Engineer: The binder covers a helix and neighbouring loops on an NADPH-dependent FMN reductase-like domain-containing protein from Marinimicrobia bacterium.

The target sequence is MKILIVSSSKGNNYRLGQKISIMLNVDHELISLEDYTLPLFIPDGKGADKNLLDELVQKFESADGFIFCAPEYNAGISPILTNTITWITVSTKQWRQAFLDKKALIATHSGSSAYAFLSAFRHQLEYMGCTVYHRNISIHKNAQFNHHSVGSILIGFKKLF

The starting 78-residue minibinder is SKEEELQFAKYLALLKEVIEKAQKKYGGDADKVAEFIVKFLQKNVKDKAVAVDLIDKLEDEMTDEEAFKVLSYLAKNQ

Predicted starting complex, target first:
Amino acid sequence: MKILIVSSSKGNNYRLGQKISIMLNVDHELISLEDYTLPLFIPDGKGADKNLLDELVQKFESADGFIFCAPEYNAGISPILTNTITWITVSTKQWRQAFLDKKALIATHSGSSAYAFLSAFRHQLEYMGCTVYHRNISIHKNAQFNHHSVGSILIGFKKLF
Amino acid sequence: SKEEELQFAKYLALLKEVIEKAQKKYGGDADKVAEFIVKFLQKNVKDKAVAVDLIDKLEDEMTDEEAFKVLSYLAKNQ
């Protein structure tokens, strides 16, 4: 089993990804989407750097599961995350090839509980054929990181495999 | 448990002092600050999950670069 931990940025959600990485105890890689500079996806628009996109697609395709670390923006999915997913889906022979039958866990460090983001992104992942673990990791000022609760969630997520 | 809470509070106070000491000694060099902090954690806090909780509670005592490097070094020593 290999898990890809994907942070939307190098800020708080990357740091959340690092904390998860330390506790995960299975083969994994942590990446930040900021390191994969992709243009805004526009049909018939500017192409992406082929080497970066191919590398990113390979990482997603080779993973057995994902842990996404991203903030809530405007009750929704962060722009970099949805743009990156779009680039991946248009870059494979089958549009959901990198996601179909993969396991996913959603984590967030946000200014609030981020319930709307968590719900929206779960729907998107399920639409693409992921099995999304029923618990989320949600960190904000009134719900601090706690290794007991996060550890319990990670144990449950790993049992999907 | 009460024993775990007391031990956590003890390590929290010690780690805060260690962070301040590292910054006074190596301020401006985030690698050396982070190495000093990680050395304390590896010697004194055997459970990596507890170490993550301690770092999380004291993130505001560190610069973003220092916190990033502390977590990076702990992840490498899995």
């Amino acid at each position: 089993m290999k898990i890809l931990i994907v942070s939307s940025s190098k800020g708080n959600n990357y740091r959340l990804g690092q904390k998860i990485s330390i506790m995960l105890n299975v083969d994994h890689e942590l990446i930040s989407l900021e390191d994969y500079t992709l243009p805004l996806f526009i049909p018939d628009g500017k192409g992406a750097d082929k080497n970066l996109l191919d590398e990113l697609v390979q990482k997603f395709e080779s993973a057995d599961g994902f842990i996404f670390c991203a903030p809530e923006y405007n009750a929704g999915i962060s722009p970099i995350l949805t743009n990156t997913i779009t680039w991946i889906t248009v870059s494979t022979k089958q549009w959901r090839q990198a996601f179909l039958d993969k396991k996913a866990l959603i984590a967030t460090h946000s200014g609030s509980s981020a319930y709307a983001f968590l719900s929206a992104f779960r729907h998107q992942l399920e639409y693409m054929g992921c099995t999304v673990y029923h618990r989320n990791i949600s960190i904000h000022k009134n719900a601090q990181f706690n290794h007991h609760s996060v550890g319990s969630i990670l144990i449950g997520f790993k049992k999907l495999f | 448990s009460k024993e775990e809470e007391l031990q956590f509070a003890k390590y929290l106070a010690l780690l805060k002092e260690v962070i301040e000491k590292a910054q006074k000694k190596y301020g401006g060099d985030a690698d050396k600050v982070a190495e000093f902090i990680v050395k304390f954690l590896q010697k004194n806090v055997k459970d990596k999950a507890v170490a993550v909780d301690l770092i999380d509670k004291l993130e505001d005592e560190m610069t973003d670069e220092e916190a990033f490097k502390v977590l990076s070094y702990l992840a490498k020593n899995q």

What does that surface offer?

Analyst: The target helix presents positively charged Arg15 and Lys19 beside hydrophobic Ile22, with Gln144 through His147 nearby. The binder meets them with its third and fourth helices. All structures and binding outcomes here are computed, not measured.

Engineer: Binder Ala49 rests against target Met23 and His147. What does Ala49Val do?

Analyst: It is predicted to diminish binding sharply. Valine keeps both neighbours, but binder Asp53 loses its hydrogen bond to the backbone of target His147. The extra bulk may displace the helix.

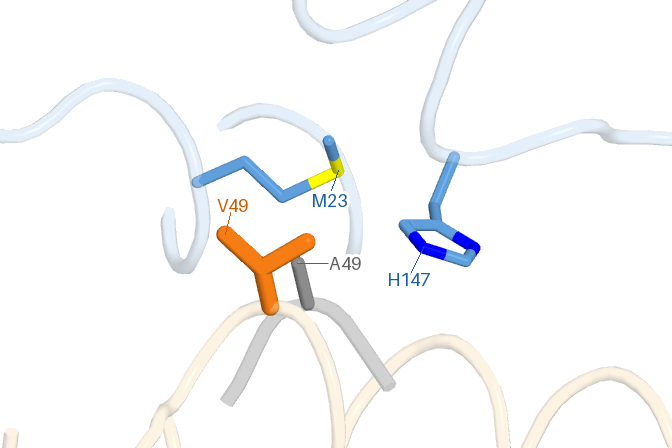
Ala49Val beside target Met23 and His147, with the old side chain gray, the new one orange and target residues blue. In every panel, a dashed line is a polar contact in that particular model; only those that persist from model to model count as bonds in the text.

Engineer: In the fourth helix, binder Phe68 touches target Tyr14 and Gln18. How does Phe68Arg fare?

Analyst: It outperforms the start in silico and becomes the working design. Arginine keeps the Tyr14 contact and a backbone hydrogen bond to Gln18, but stops nestling against Gln18. The contacts don't explain the gain.

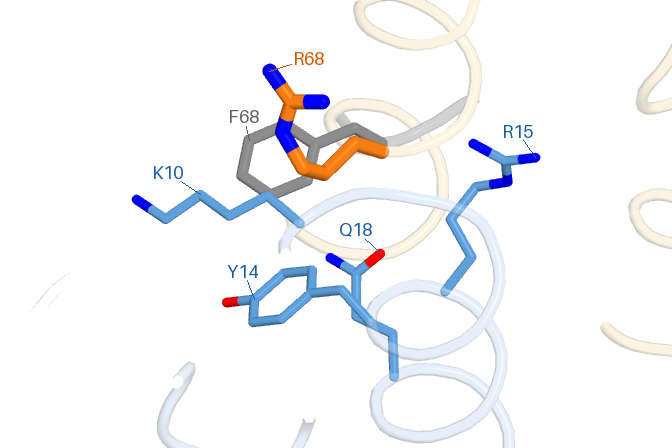
Phe68Arg with target Lys10, Tyr14, Arg15 and Gln18.

Engineer: Binder Glu59, in the third helix, forms salt bridges with target Arg15 and Lys19. What about Glu59Asp?

Analyst: The predicted effect is strongly negative. Aspartate retains only the Arg15 bridge. The charge is unchanged, so the shorter reach is the likely problem.

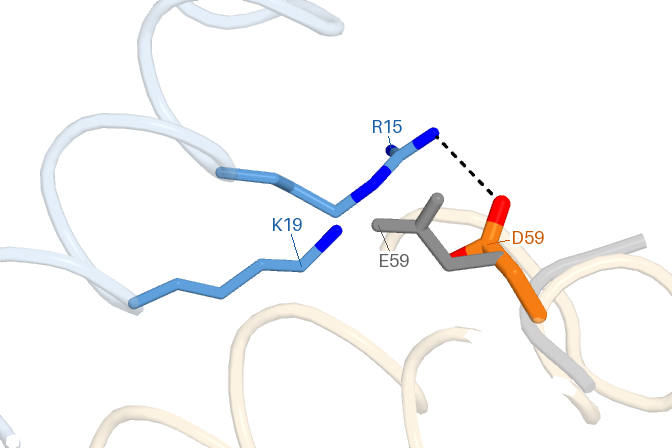
Glu59Asp with target Arg15 and Lys19.

Engineer: And Asp56Thr? That binder aspartate pairs with target Lys19 and lies against Phe145.

Analyst: Predicted binding is about the same, so Asp56 stays. Threonine hydrogen-bonds to Lys19, suggesting that a neutral polar group suffices here.

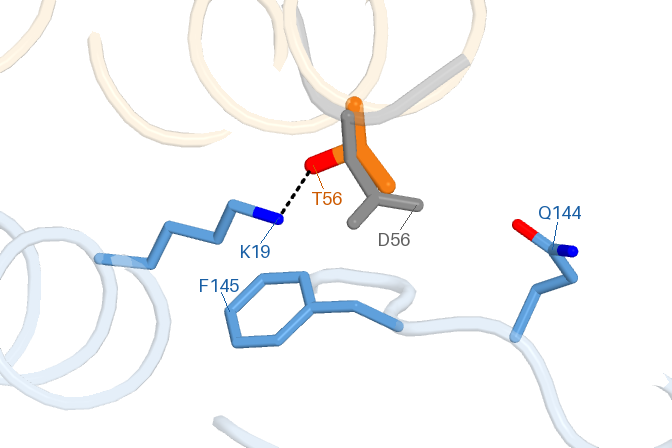
Asp56Thr with target Lys19, Gln144 and Phe145.

Engineer: Binder Leu71 sits among target Arg15, Gln18, Lys19 and Ile22. What happens with Leu71His?

Analyst: This candidate underperforms badly in silico, and no reliable bound arrangement emerges. A polar ring probably fits poorly where leucine meets Ile22 and the carbon stretches of the other side chains.

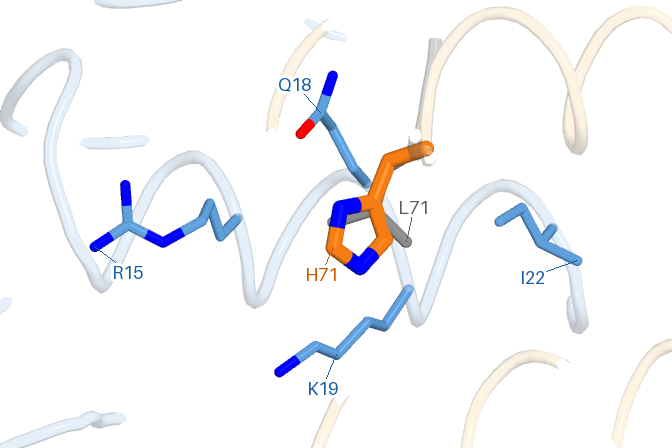
Leu71His with target Arg15, Gln18, Lys19 and Ile22.

Engineer: Consider Val50Ile + Glu59Lys + Arg68Glu. On the target, the valine grazes His147, the glutamate bridges Arg15 and Lys19, and the arginine meets Tyr14 and Gln18.

Analyst: Together they are predicted to diminish binding greatly. Binder Ile50 still grazes His147 and Glu68 gains a salt bridge to Arg15, but Lys59 loses the original bridges. Placing lysine near positive target residues plausibly hurts, though that replacement isn't isolated.

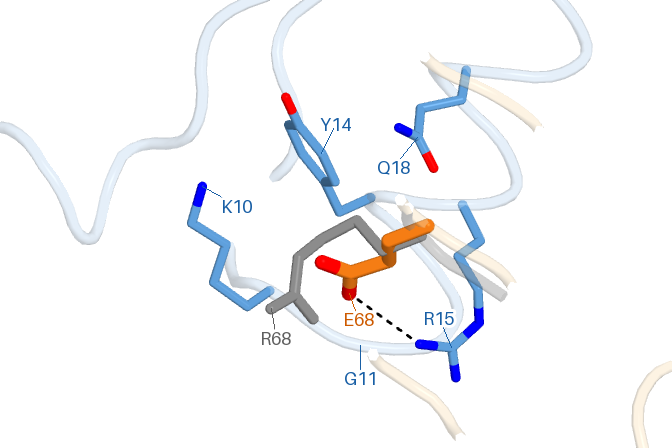
Arg68Glu with target Lys10, Tyr14, Arg15 and Gln18.

Engineer: What of Ala49Ile + Ser72Asp + Leu74Trp? The alanine touches target His147, the serine skims Gln18, and the leucine leans on Ile22.

Analyst: The predicted effect is negative and large. Binder Ile49 adds contact with target Met23, while Asp72 and Trp74 keep the old neighbours. However, binder Lys48 and Leu71 both leave Ile22, so larger side chains may be wedging the surfaces apart.

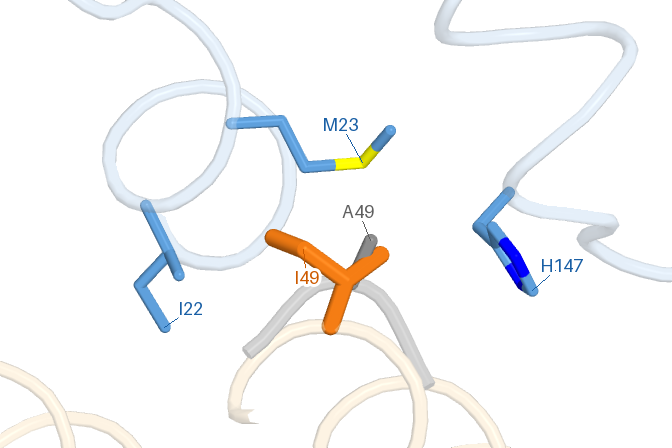
Ala49Ile with target Ile22, Met23 and His147.

Engineer: How about Lys48Ile + Val50Gln + Arg68Phe? The lysine lies against target Ile22, the valine brushes His147, and the arginine contacts Tyr14 and Gln18.

Analyst: It underperforms the working design in silico. Binder positions 48 and 50 keep their neighbours and Phe68 settles against Gln18 again, but Leu71 and Leu74 lose target Ile22. Undoing the earlier gain at 68 probably contributes.

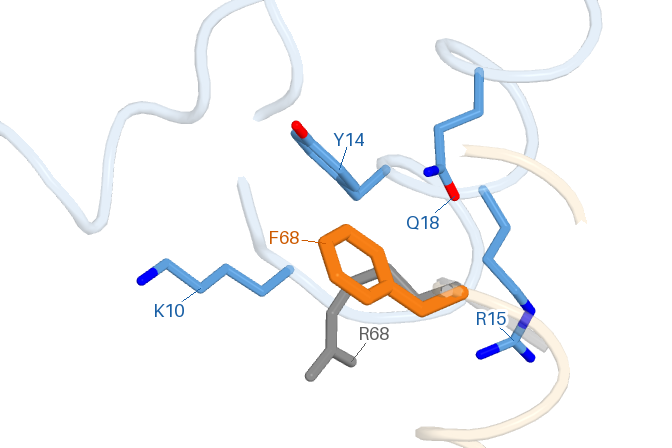
Arg68Phe with target Lys10, Tyr14, Arg15 and Gln18.

Engineer: Take Lys48Gln + Glu59Arg + Arg68His, where the old side chains meet target Ile22, the Arg15 and Lys19 pair, and Tyr14, respectively.

Analyst: Binding is predicted to diminish steeply, with no dependable placement of the binder. Charge reversal at binder position 59 is again a suspect, but the replacements can't be separated.

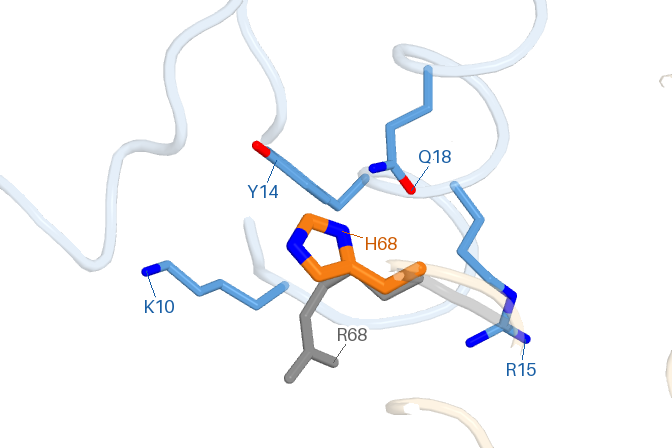
Arg68His, laid onto the earlier design's pose, with target Lys10, Tyr14, Arg15 and Gln18.

Engineer: What does Arg68Ser do alone, shortening the side chain that rests on target Tyr14?

Analyst: The predicted effect is neutral, and Arg68 stays. Serine loses Tyr14 but keeps the backbone hydrogen bond to target Gln18. The earlier gain may therefore owe more to removing phenylalanine than to adding a positive charge.

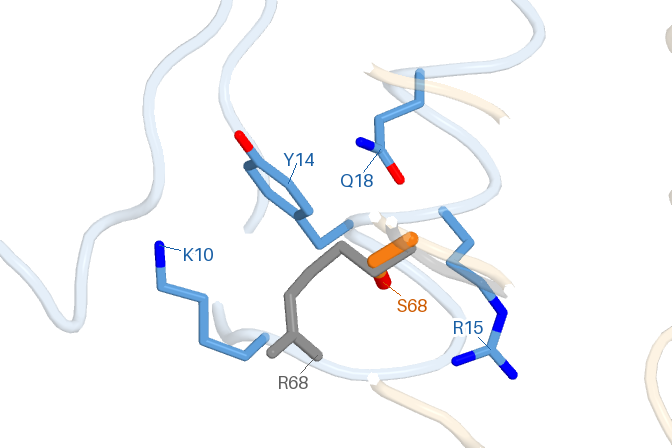
Arg68Ser with target Lys10, Tyr14, Arg15 and Gln18.

Engineer: And Asp56Ser + Lys57Arg + Leu58Ala? The aspartate contacts target Lys19 and Phe145, the lysine hydrogen-bonds to Gln144, and the leucine has no lasting target partner.

Analyst: This is predicted to boost binding and becomes the working design. Binder Ser56 hydrogen-bonds to Lys19, while Ala58 stays off the interface. Arg57 keeps the Gln144 bond, lies along that residue and also bonds to the backbone of target Phe145. Arginine's broad hydrogen-bonding tip may secure this loop, though its share of the gain is unknown.

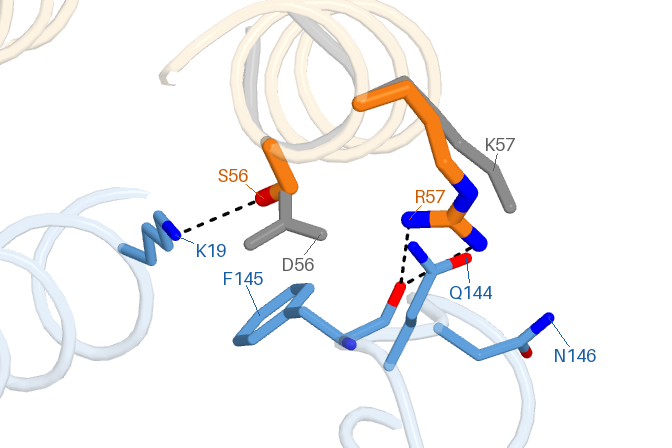
Asp56Ser + Lys57Arg with target Lys19, Gln144, Phe145 and Asn146.

Engineer: What follows from Val50Ile + Arg57Glu + Ala67Met? The valine skims target His147, the arginine holds Gln144 and Phe145, and the alanine touches Arg15.

Analyst: The candidate underperforms by a wide margin in silico. Binder Ile50 and Met67 keep the old neighbours, but Glu57 makes no persistent target contact. Glutamate's side chain cannot donate hydrogen bonds as arginine's does, which likely contributes.

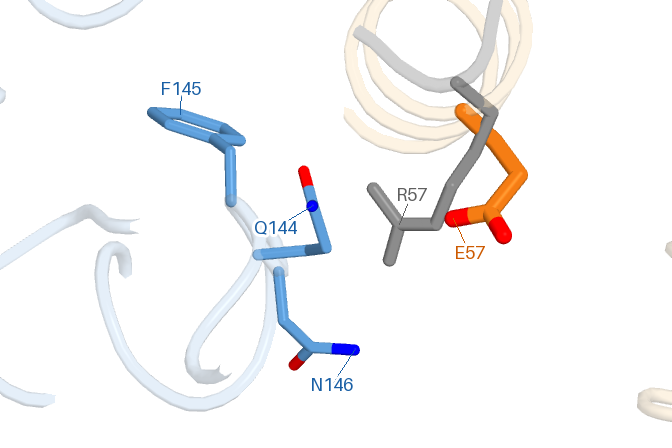
Arg57Glu with target Gln144, Phe145 and Asn146.

Engineer: Binder Lys48 rests on target Ile22. What about Lys48Gln by itself?

Analyst: Predicted binding is essentially unchanged, so lysine remains. Glutamine touches Ile22 too, suggesting that the contact depends on the carbon chain more than the charge.

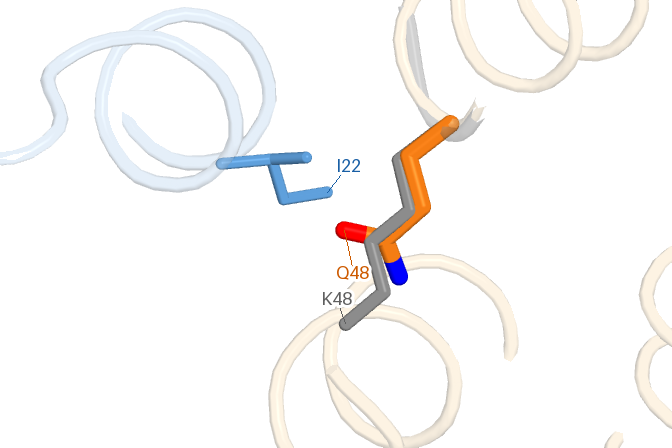
Lys48Gln with target Ile22.

Engineer: How does Gln42Val + Ala49Gly + Ala75Lys fare? Binder Gln42, in the second helix, has no regular target contact, while Ala49 touches target His147 and Ala75 touches target Ile22.

Analyst: The predicted effect is positive, making this the working design. Binder Val42 remains off the interface and Gly49 only brushes His147. Lys75 keeps Ile22 and adds hydrogen bonds to target His28 and the Ser21 backbone. Binder Lys48 also gains a bond to target Asn25. The longer reach at 75 plausibly helps, although no replacement is isolated.

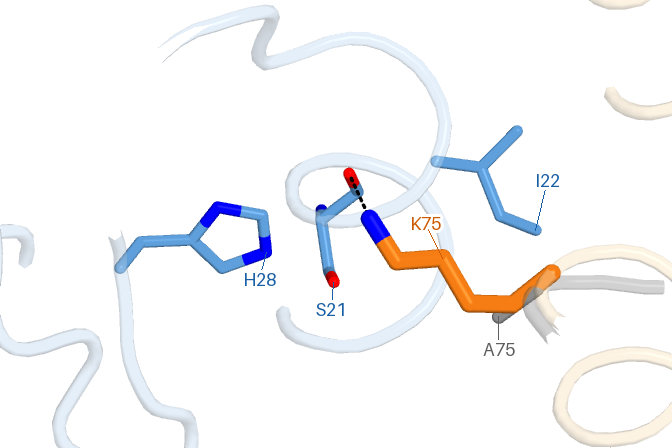
Ala75Lys with target Ser21, Ile22 and His28.

Engineer: Consider Val52Ile + Ala67Gly + Ser72Ala. The valine sits among target Lys19, Ile22 and Phe145, the alanine now grazes Arg15, and the serine hydrogen-bonds to Gln18.

Analyst: It roughly ties in silico and isn't carried forward. Binder Ile52 adds target Met23, Gly67 skims Arg15 and Gln18, and Ala72 gives up the hydrogen bond. That bond may be dispensable, or its loss offset.

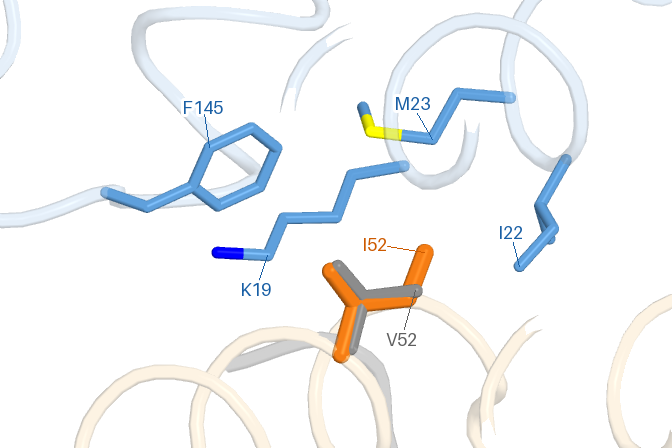
Val52Ile with target Lys19, Ile22, Met23 and Phe145.

Engineer: And Val52Ala + Glu59Asp + Ala67Gly? The valine and alanine start with those same contacts, and the glutamate bridges target Arg15 and Lys19.

Analyst: The combination is predicted to diminish binding. Binder Ala52 loses target Ile22, Asp59 bridges only Lys19, and Gly67 makes glancing contacts. Aspartate again seems too short to serve both charges, and the lost hydrophobic contact may add to the cost.

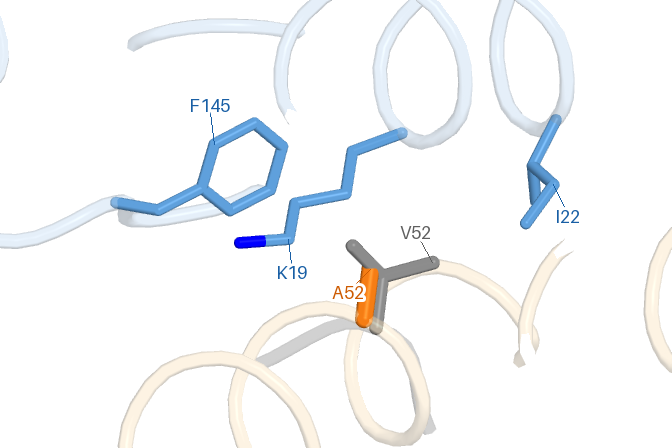
Val52Ala with target Lys19, Ile22 and Phe145.

Engineer: What does Val52Ile do alone, where valine meets target Lys19, Ile22 and Phe145?

Analyst: It makes no appreciable difference to predicted binding, so valine stays. Isoleucine keeps those contacts and adds target Met23, but valine apparently fills the space well enough.

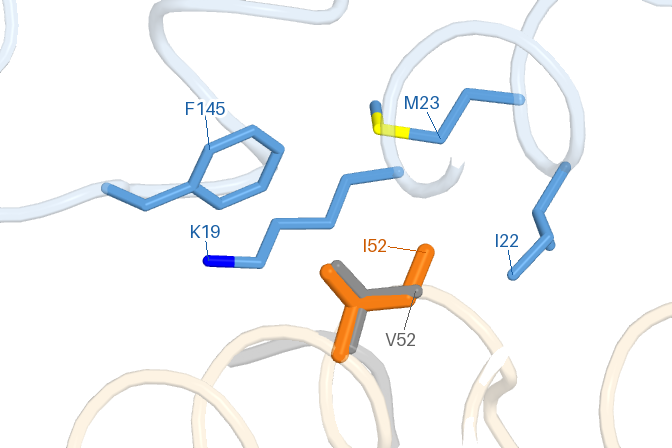
Val52Ile alone with target Lys19, Ile22, Met23 and Phe145.

Engineer: Which design is best overall?

Analyst: The one carrying Gln42Val + Ala49Gly + Asp56Ser + Lys57Arg + Leu58Ala + Phe68Arg + Ala75Lys. It far outperforms the start in silico, and its interface is predicted with confidence.

Its sequence is SKEEELQFAKYLALLKEVIEKAQKKYGGDADKVAEFIVKFLVKNVKDKGVAVDLISRAEDEMTDEEARKVLSYLKKNQ

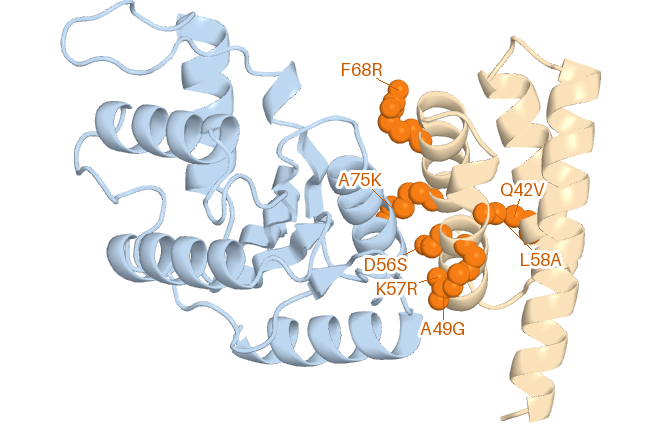
The whole final complex, with the target pale blue, the binder pale orange and side chains that differ from the start as orange spheres.

Engineer: What does this target want from a binder?

Analyst: The predictions favor a hydrophobic centre around target Ile22, built from binder Leu71, Leu74 and valine or isoleucine at 52. Beside it, they favor acidic partners for the target's positive charges: binder Glu59 is long enough to span Arg15 and Lys19, and binder Asp64 also pairs with Arg15.

At the edges, the favored design uses hydrogen bonds, from binder Asp53 to target His147, from binder Arg57 to target Gln144 and Phe145, and from binder Lys75 to target Ser21 and His28. Arg57 and Lys75 each arrive with other replacements, so their individual value is inferred. There is more freedom elsewhere on the binder, with lysine or glutamine at 48, a small polar residue at 56, and arginine or serine at 68.

The predictions argue for keeping binder position 49 small, and against histidine at 71 or a shorter acid at 59. With less certainty, since the evidence comes from combined replacements, they also disfavor a positive charge at 59 and glutamate at 57.